The target is a bacterial stress responsive alpha-beta barrel domain protein: MTGAGRTEEKLMLKHIVFIKFKKDATEAEIADMEKGLRALPSIIPEIKGFEFGRDVVRAERSYDFALVAAFADLDAMKRYQVHPSHVEVVGKVKKVAEGLLAVDFTY

The starting nanobody, numbered sequentially along its chain, was: QLQLVESGGGLVQAGGSLRLSCTASGSAIYMGWFRQGPGKEREFVASIEVEDGTKYYVDSVKGRFTISRDNAKNTLYLQMNSLKSEDTAVYYCAAISEIGNSMRKHWGKGTRVTVSS

The two are predicted to dock like this:
Amino acid sequence: MTGAGRTEEKLMLKHIVFIKFKKDATEAEIADMEKGLRALPSIIPEIKGFEFGRDVVRAERSYDFALVAAFADLDAMKRYQVHPSHVEVVGKVKKVAEGLLAVDFTY
Amino acid sequence: QLQLVESGGGLVQAGGSLRLSCTASGSAIYMGWFRQGPGKEREFVASIEVEDGTKYYVDSVKGRFTISRDNAKNTLYLQMNSLKSEDTAVYYCAAISEIGNSMRKHWGKGTRVTVSS
């Protein structure tokens, strides 16, 4: 049975981050960042999808690491960004990142 | 599809205790509890890393709530002691599954906890 009217359809939001690591970043520091990221979906309710990994191509144009996350909308992503657990992980990212790029789009 | 079935909610007086349970149909790397009070957004309560048992709590429940897991029964528990009226909420079990490097969140239907003064 389907209802005659649907509520407004809402697009989701995709948040993509590329990280270039500092040359002197250690494996222990990068692993610490990864452990912090891995815990976030279990703590932050706004996260709908979450995946990340290190680049395996290692071409001249390659960054080192990417995160792909999904949120219900921009407001949800903003709450994620200011969440204390995310802020803590940002500190770990800053220890290892010399460059960071982001793209946010609806889908 | 990972399925989560909660139980153990109910009406309890302030200062009382309840134990919530959540049985999962499959593997997870994290399991946890969230809650949504009247007119509020869903908030984190507690989670546990399945492999090593590391536990996380929101500050407001530390010392009062204990998360635990029975590996053999694939069942998550939340022991809630010293309950307060502000703990009134629908409590949702959550699990994080991982396929490759992709993590997906799964929710139960929720169990209601009402704390009366």
């Amino acid at each position: 049975m389907t209802g005659a009217g649907r509520t407004e359809e809402k697009l989701m939001l995709k948040h993509i981050v590329f990280i270039k690591f500092k040359k002197d970043a250690t494996e222990a520091e990068i692993a610490d960042m990864e452990k912090g990221l891995r815990a976030l979906p279990s703590i932050i309710p706004e996260i709908k999808g979450f995946e990340f990994g290190r680049d395996v191509v290692r071409a001249e144009r390659s960054y080192d690491f990417a995160l792909v996350a999904a949120f219900a909308d921009l407001d949800a992503m903003k709450r994620y960004q200011v969440h204390p657990s995310h802020v803590e992980v940002v500190g770990k990212v800053k220890k290892v990142a010399e460059g960071l790029l982001a793209v946010d789009f609806t889908y | 599809q990972l399925q989560l079935v909660e139980s153990g909610g109910g009406l309890v007086q302030a200062g009382g205790s309840l134990r919530l349970s959540c049985t999962a149909s499959g593997s997870a790397i994290y399991m946890g509890w969230f809650r949504q009070g009247p007119g509020k957004e869903r908030e984190f309560v507690a989670s546990i890393e399945v492999e090593d048992g590391t536990k996380y709590y929101v500050d407001s429940v530390k010392g009062r709530f204990t998360i635990s897991r029975d590996n053999a029964k694939n069942t998550l528990y939340l022991q809630m002691n010293s309950l307060k009226s502000e703990d009134t909420a629908v409590y949702y079990c959550a699990a994080i599954s991982e396929i490759g490097n992709s993590m997906r969140k799964h929710w139960g239907k929720g169990t209601r906890v009402t704390v009366s003064s």

None of these binders was made or assayed, so all structures and effects on binding are predictions.

The first step was Y30V, at a binder tyrosine that rested against R38, A39 and S42 on a target helix. The swap was predicted to be strongly deleterious, and the starting design remained the incumbent. No reliable binding mode emerged, perhaps because valine is too short to cover this stretch of helix.

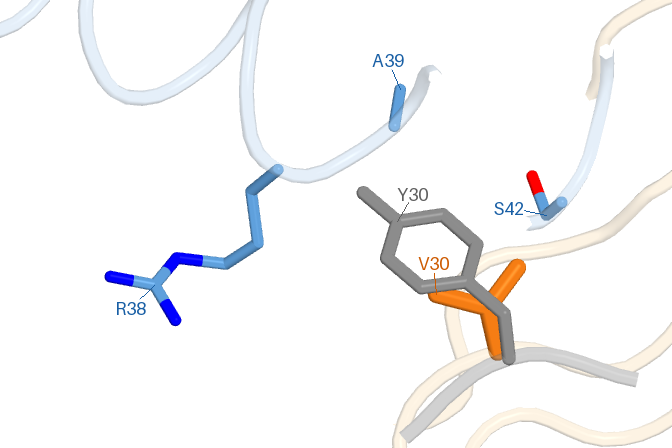
Y30V beside target R38, A39 and S42, with the old side chain gray, the new one orange and target residues blue. These views use one predicted model apiece and draw its polar contacts as dashes; a bond that most other predictions lack is treated as absent in the text.

Next came K105R, at a lysine that lay against target P41 and hydrogen bonded to the backbone of P41, I44 and I47. A large predicted gain made this variant the incumbent. The arginine bonded to the backbone of target P41, P45 and I47 and leaned on P45. Elsewhere, binder Y56 gained contact with target A39, while binder S102 lost its packing against target E51. Arginine's broad array of hydrogen bond donors probably suits the carbonyls exposed where the helix gives way to a loop.

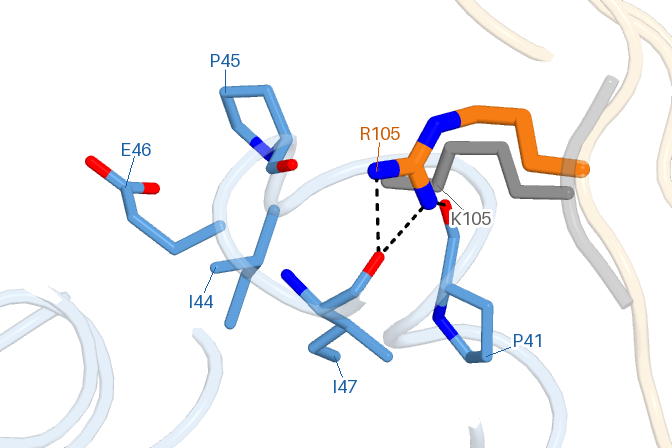
K105R with target P41, I44, P45, E46 and I47.

N101M and R105M were then tried together. The asparagine had only grazed target F50, E51 and F52, whereas the arginine held the loop backbone. Predicted binding was greatly reduced, and the variant could not be placed with confidence. Methionine's inability to donate hydrogen bonds at 105 is a likely cause, though neither swap was tested alone.

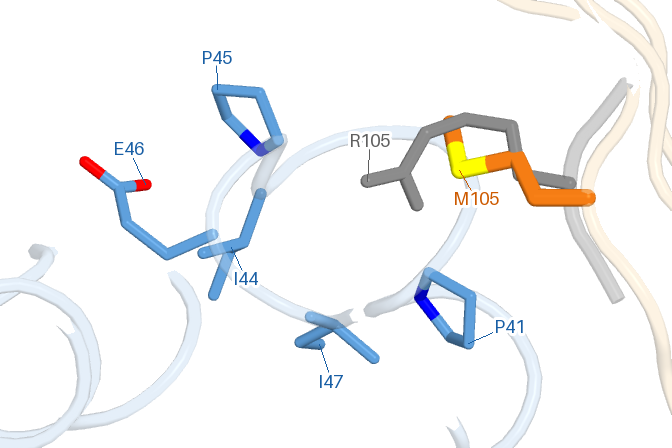
R105M laid onto the earlier design's pose, with target P41, I44, P45, E46 and I47.

The following step paired T54D with M103H. The threonine had lightly brushed target K35, while the methionine nestled against target R38, P41, F50 and F52 and shared a backbone hydrogen bond with F50. The pair was predicted to be neutral and was not kept. Binder D54 formed a salt bridge with K35. Binder H103 kept the backbone bond and added another to F50, but lost R38 and P41, while binder N101 and S102 settled against the target strand. The added contacts may have offset the lost packing.

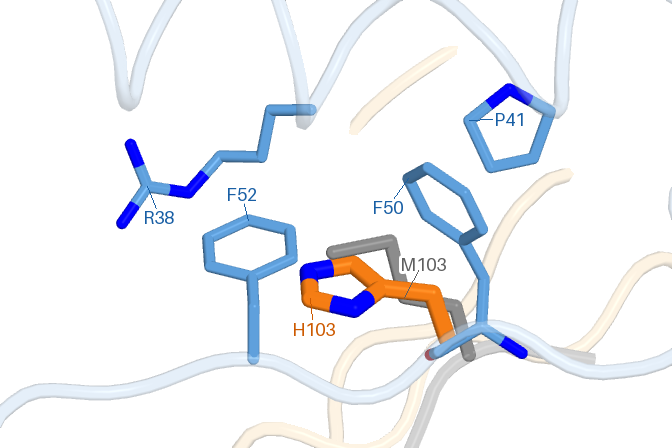
M103H among target R38, P41, F50 and F52.

N101G removed the side chain that skimmed target F50, E51 and F52. The variant was a better predicted binder and became the incumbent. Glycine made only marginal contact with F50 and E51, so the contacts do not explain the result.

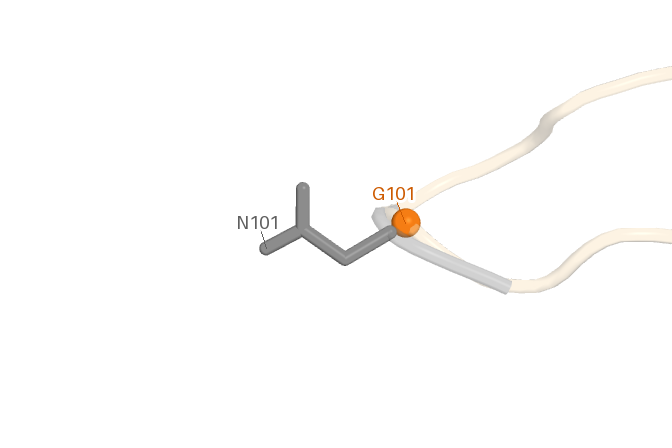
N101G, with no target residue near enough to draw.

I29D and S102I changed an isoleucine lying against target R38 and a serine at the fringe of target F50 and E51. The result was far inferior by the score. Binder D29 had no stable partner, although binder I102 packed against target E51 and binder S47, E98 and G101 gained contacts. Losing the nonpolar cover on R38 may have outweighed these additions, but either swap could be responsible.

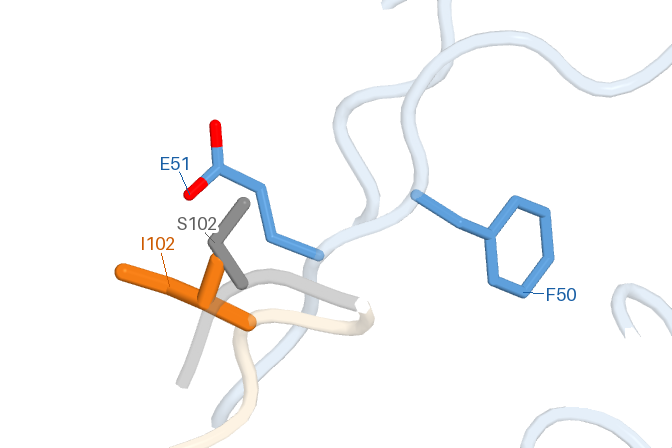
S102I next to target F50 and E51.

Another step combined Y30L, at the tyrosine covering target R38, A39 and S42, with E49D, at a glutamate salt-bridged to target K35. Predicted binding was improved, and both swaps were carried forward. Leucine kept the tyrosine's partners, suggesting that an aliphatic side chain can serve here if it reaches farther than valine. The aspartate bridged both K35 and R38. Target R38 also gained a bond to the backbone of binder I29 and exchanged its salt bridge with binder E98 for one with binder E51, while binder T54 packed against K35. This richer polar network plausibly helped, though the step did not separate the swaps.

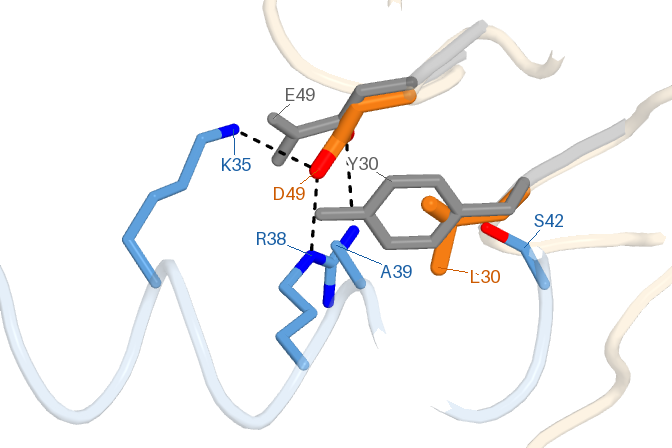
Y30L and E49D facing target K35, R38, A39 and S42.

D49E then restored glutamate in place of the aspartate that bridged target K35 and R38. This was a predicted loss, so D49 stayed. Glutamate paired with K35 alone, and R38 lost its bonds to binder I29 and E51. With L30 held constant, the comparison supports a benefit from aspartate itself, whose shorter side chain may position R38 for its other partners.

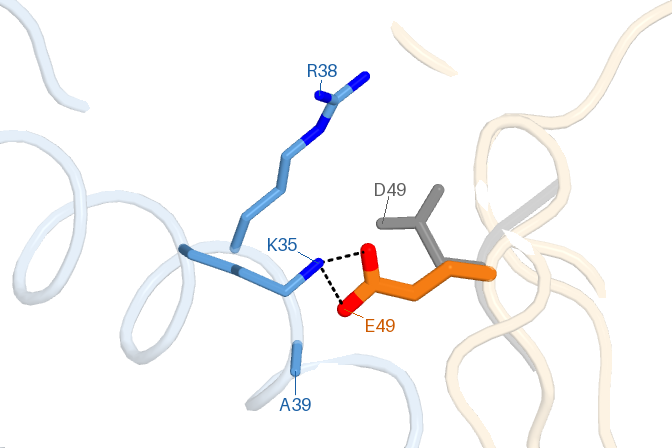
D49E near target K35, R38 and A39.

E51Q and R105I altered the binder glutamate paired with target R38 and the arginine now bonded to the backbone of target P41, I44, P45 and I47. The variant was a poorer predicted binder. Glutamine retained a hydrogen bond to R38 without the charge pairing, and isoleucine scarcely reached P41 and I47. Either loss of polar contact could have contributed.

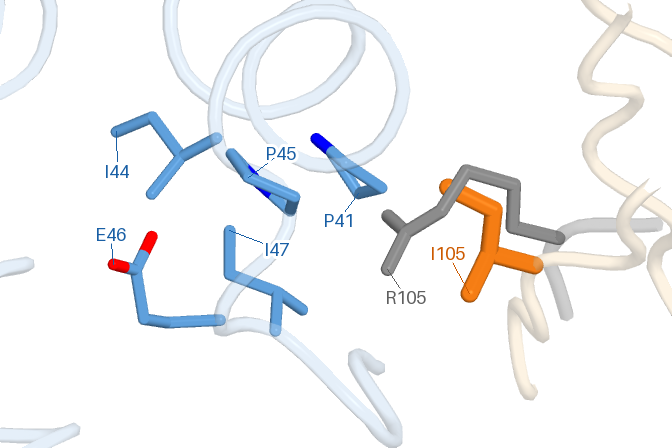
R105I with target P41, I44, P45, E46 and I47.

I29D was next combined with S47M. The isoleucine had engaged target R38 through packing and a backbone hydrogen bond, and the serine had hydrogen bonded to target S42. The pair was predicted to be highly deleterious, and no dependable complex was obtained. Methionine may crowd a site suited to serine. I29D also figured in the earlier large loss with S102I, which casts suspicion on it without isolating it.

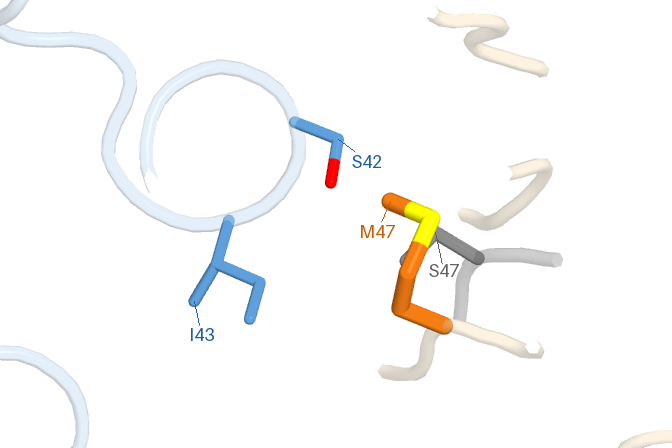
S47M beside target S42 and I43.

R105F, made alone, put an aromatic ring in place of the arginine that gripped the target loop's backbone and lay near the like-charged target K48. Predicted binding was sharply reduced, with no trustworthy placement of the nanobody. Every variant at 105 fits the inference that hydrogen bond donors matter more here than nonpolar bulk or relief from charge repulsion.

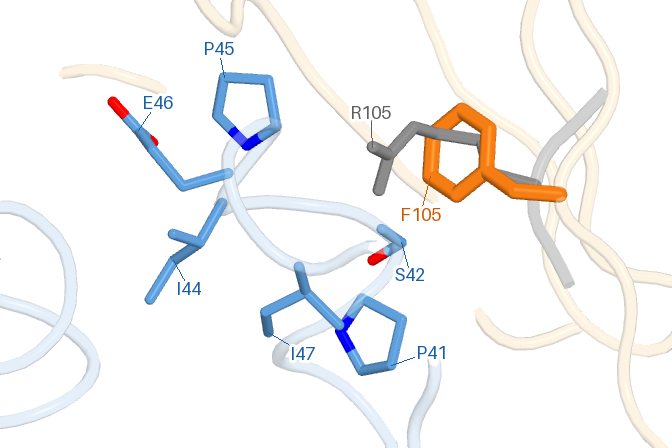
R105F laid onto the earlier design's pose, with target P41, S42 and I44 through I47.

D49N exchanged the carboxylate bridging target K35 and R38 for an amide of similar size. A large predicted loss followed. Asparagine made no lasting contact with the target, and R38 again lost its bonds to binder I29 and E51. Taken with D49E, this suggests that the position needs both negative charge and short reach.

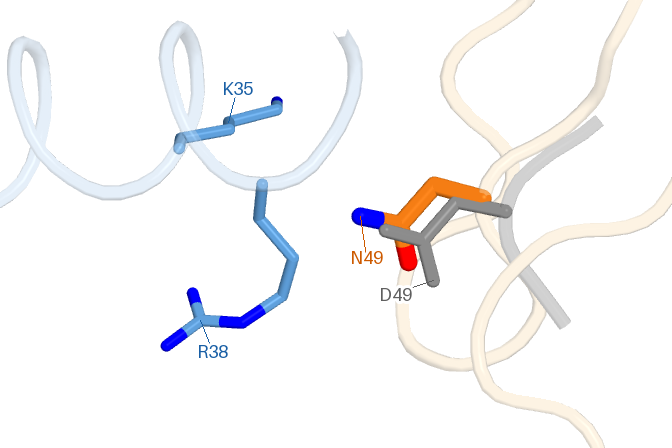
D49N with target K35 and R38.

M103W enlarged the methionine that sat against target R38, P41 and F50 and paired with the backbone of F50. The variant was inferior by the score. Tryptophan spread across target P41 and I47 through F50 and still bonded to F50, but left R38. Binder I29 and I96 also lost their packing against target R38 and S42, respectively, so the bulky ring may have displaced its neighbors.

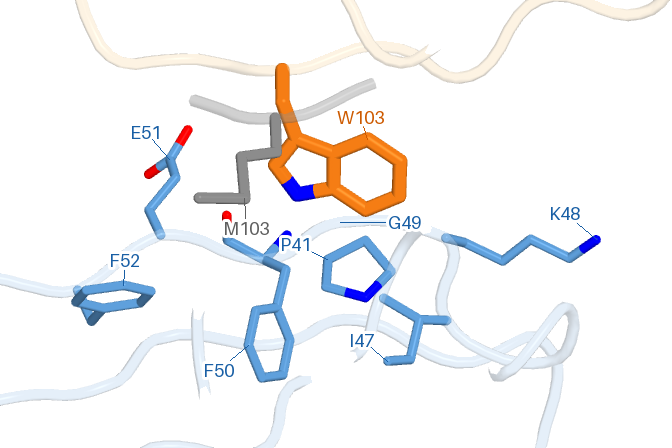
M103W with target P41 and I47 through F52.

M103L placed a branched side chain in the same site by target R38, P41 and F50. It was predicted to be deleterious. Leucine preserved methionine's contacts, although the backbone bond from binder I29 to R38 disappeared. A slender, flexible methionine may fit with less disturbance than either leucine or tryptophan.

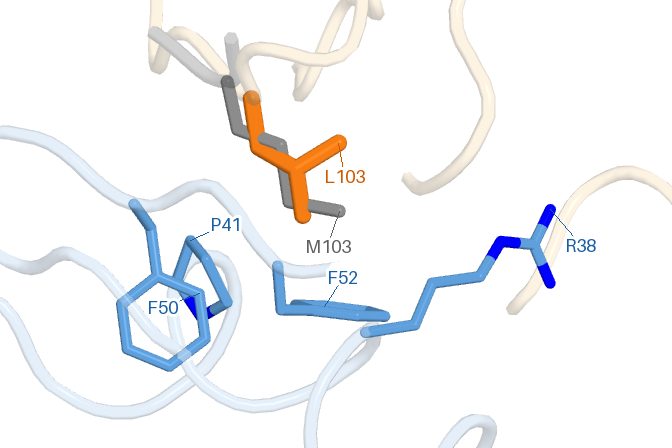
M103L among target R38, P41, F50 and F52.

S102D added a charge at the serine that only brushed target F50 and E51. Predicted binding was essentially unchanged, and the incumbent stood. The aspartate lay near the like charge of target E51, apparently at little cost, perhaps because solvent screens this edge of the interface.

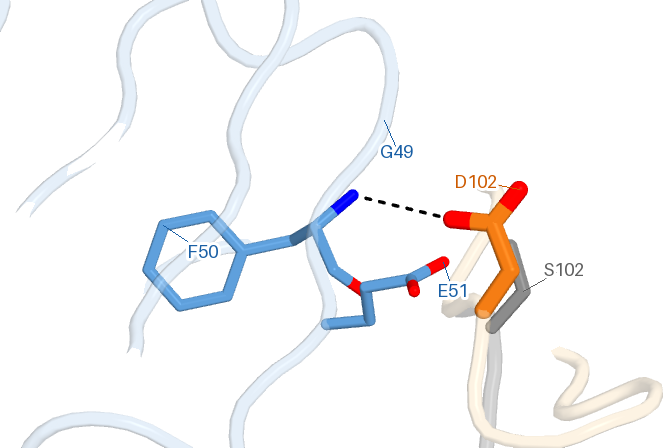
S102D near target G49, F50 and E51.

G101R introduced a long, positive side chain where glycine had hardly met target F50 and E51. The swap was predicted to be neutral and was not adopted. Arginine merely skimmed those residues and F52. Its tolerance here argues against small size as the explanation for glycine's earlier advantage over asparagine.

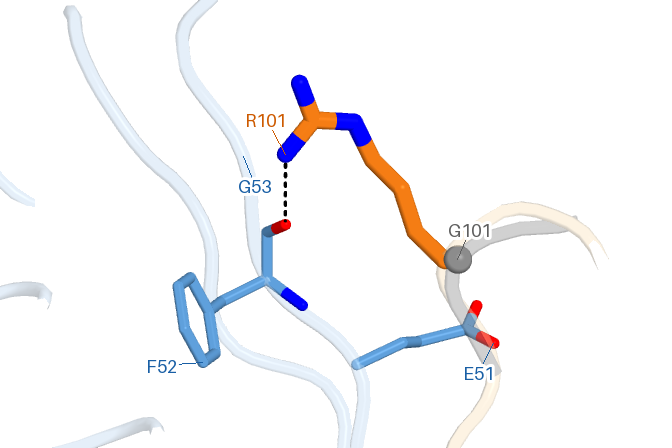
G101R beside target E51, F52 and G53.

I96V and S102T modified an isoleucine resting on target P41 and S42 and the serine bordering target F50 and E51. The variant was about level by the score, leaving the incumbent in place. Valine kept the same partners, and threonine hydrogen bonded to target E51. Binder W107 gained contact with target P45 while binder M103 lost target R38, so small changes may have balanced out.

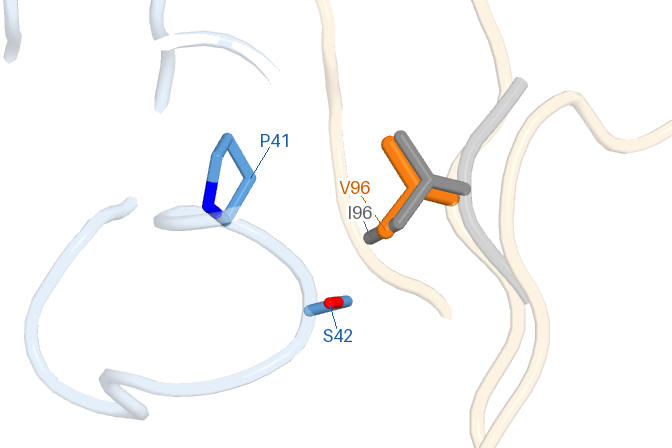
I96V against target P41 and S42.

The best design overall carried Y30L, E49D, N101G and K105R, and was a far better predicted binder than the start, with a confidently modelled interface: QLQLVESGGGLVQAGGSLRLSCTASGSAILMGWFRQGPGKEREFVASIDVEDGTKYYVDSVKGRFTISRDNAKNTLYLQMNSLKSEDTAVYYCAAISEIGGSMRRHWGKGTRVTVSS

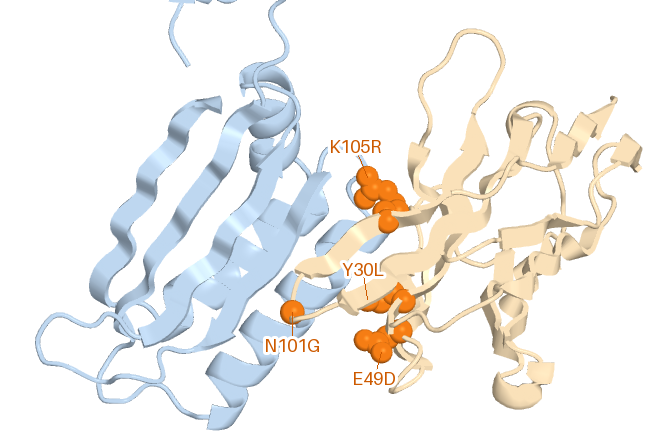
The whole final complex, with the target pale blue, the binder pale orange and side chains that differ from the start as orange spheres.

Against this target, the predictions favor arginine at binder position 105 to donate hydrogen bonds to the backbone of target P41, I44, P45 and I47. They favor aspartate at binder 49 to bridge target K35 and R38, supported by binder E51, D52 and T54. Along the helix, they favor nonpolar cover from binder I29 and L30, with flexible M103 reaching across to target F50 and pairing with its backbone. Binder F34, F44, Y56 and I96 complete the modelled packing, and binder S47 bonds to target S42. Binder 101 and 102 are peripheral and accepted charged residues, though glycine was preferred to asparagine at 101. The predictions disfavor nonpolar residues at 105, a longer or uncharged side chain at 49, valine at 30, and leucine or tryptophan at 103. Aspartate at 29, methionine at 47 and isoleucine at 102 also warrant caution, although they were tried only in paired swaps.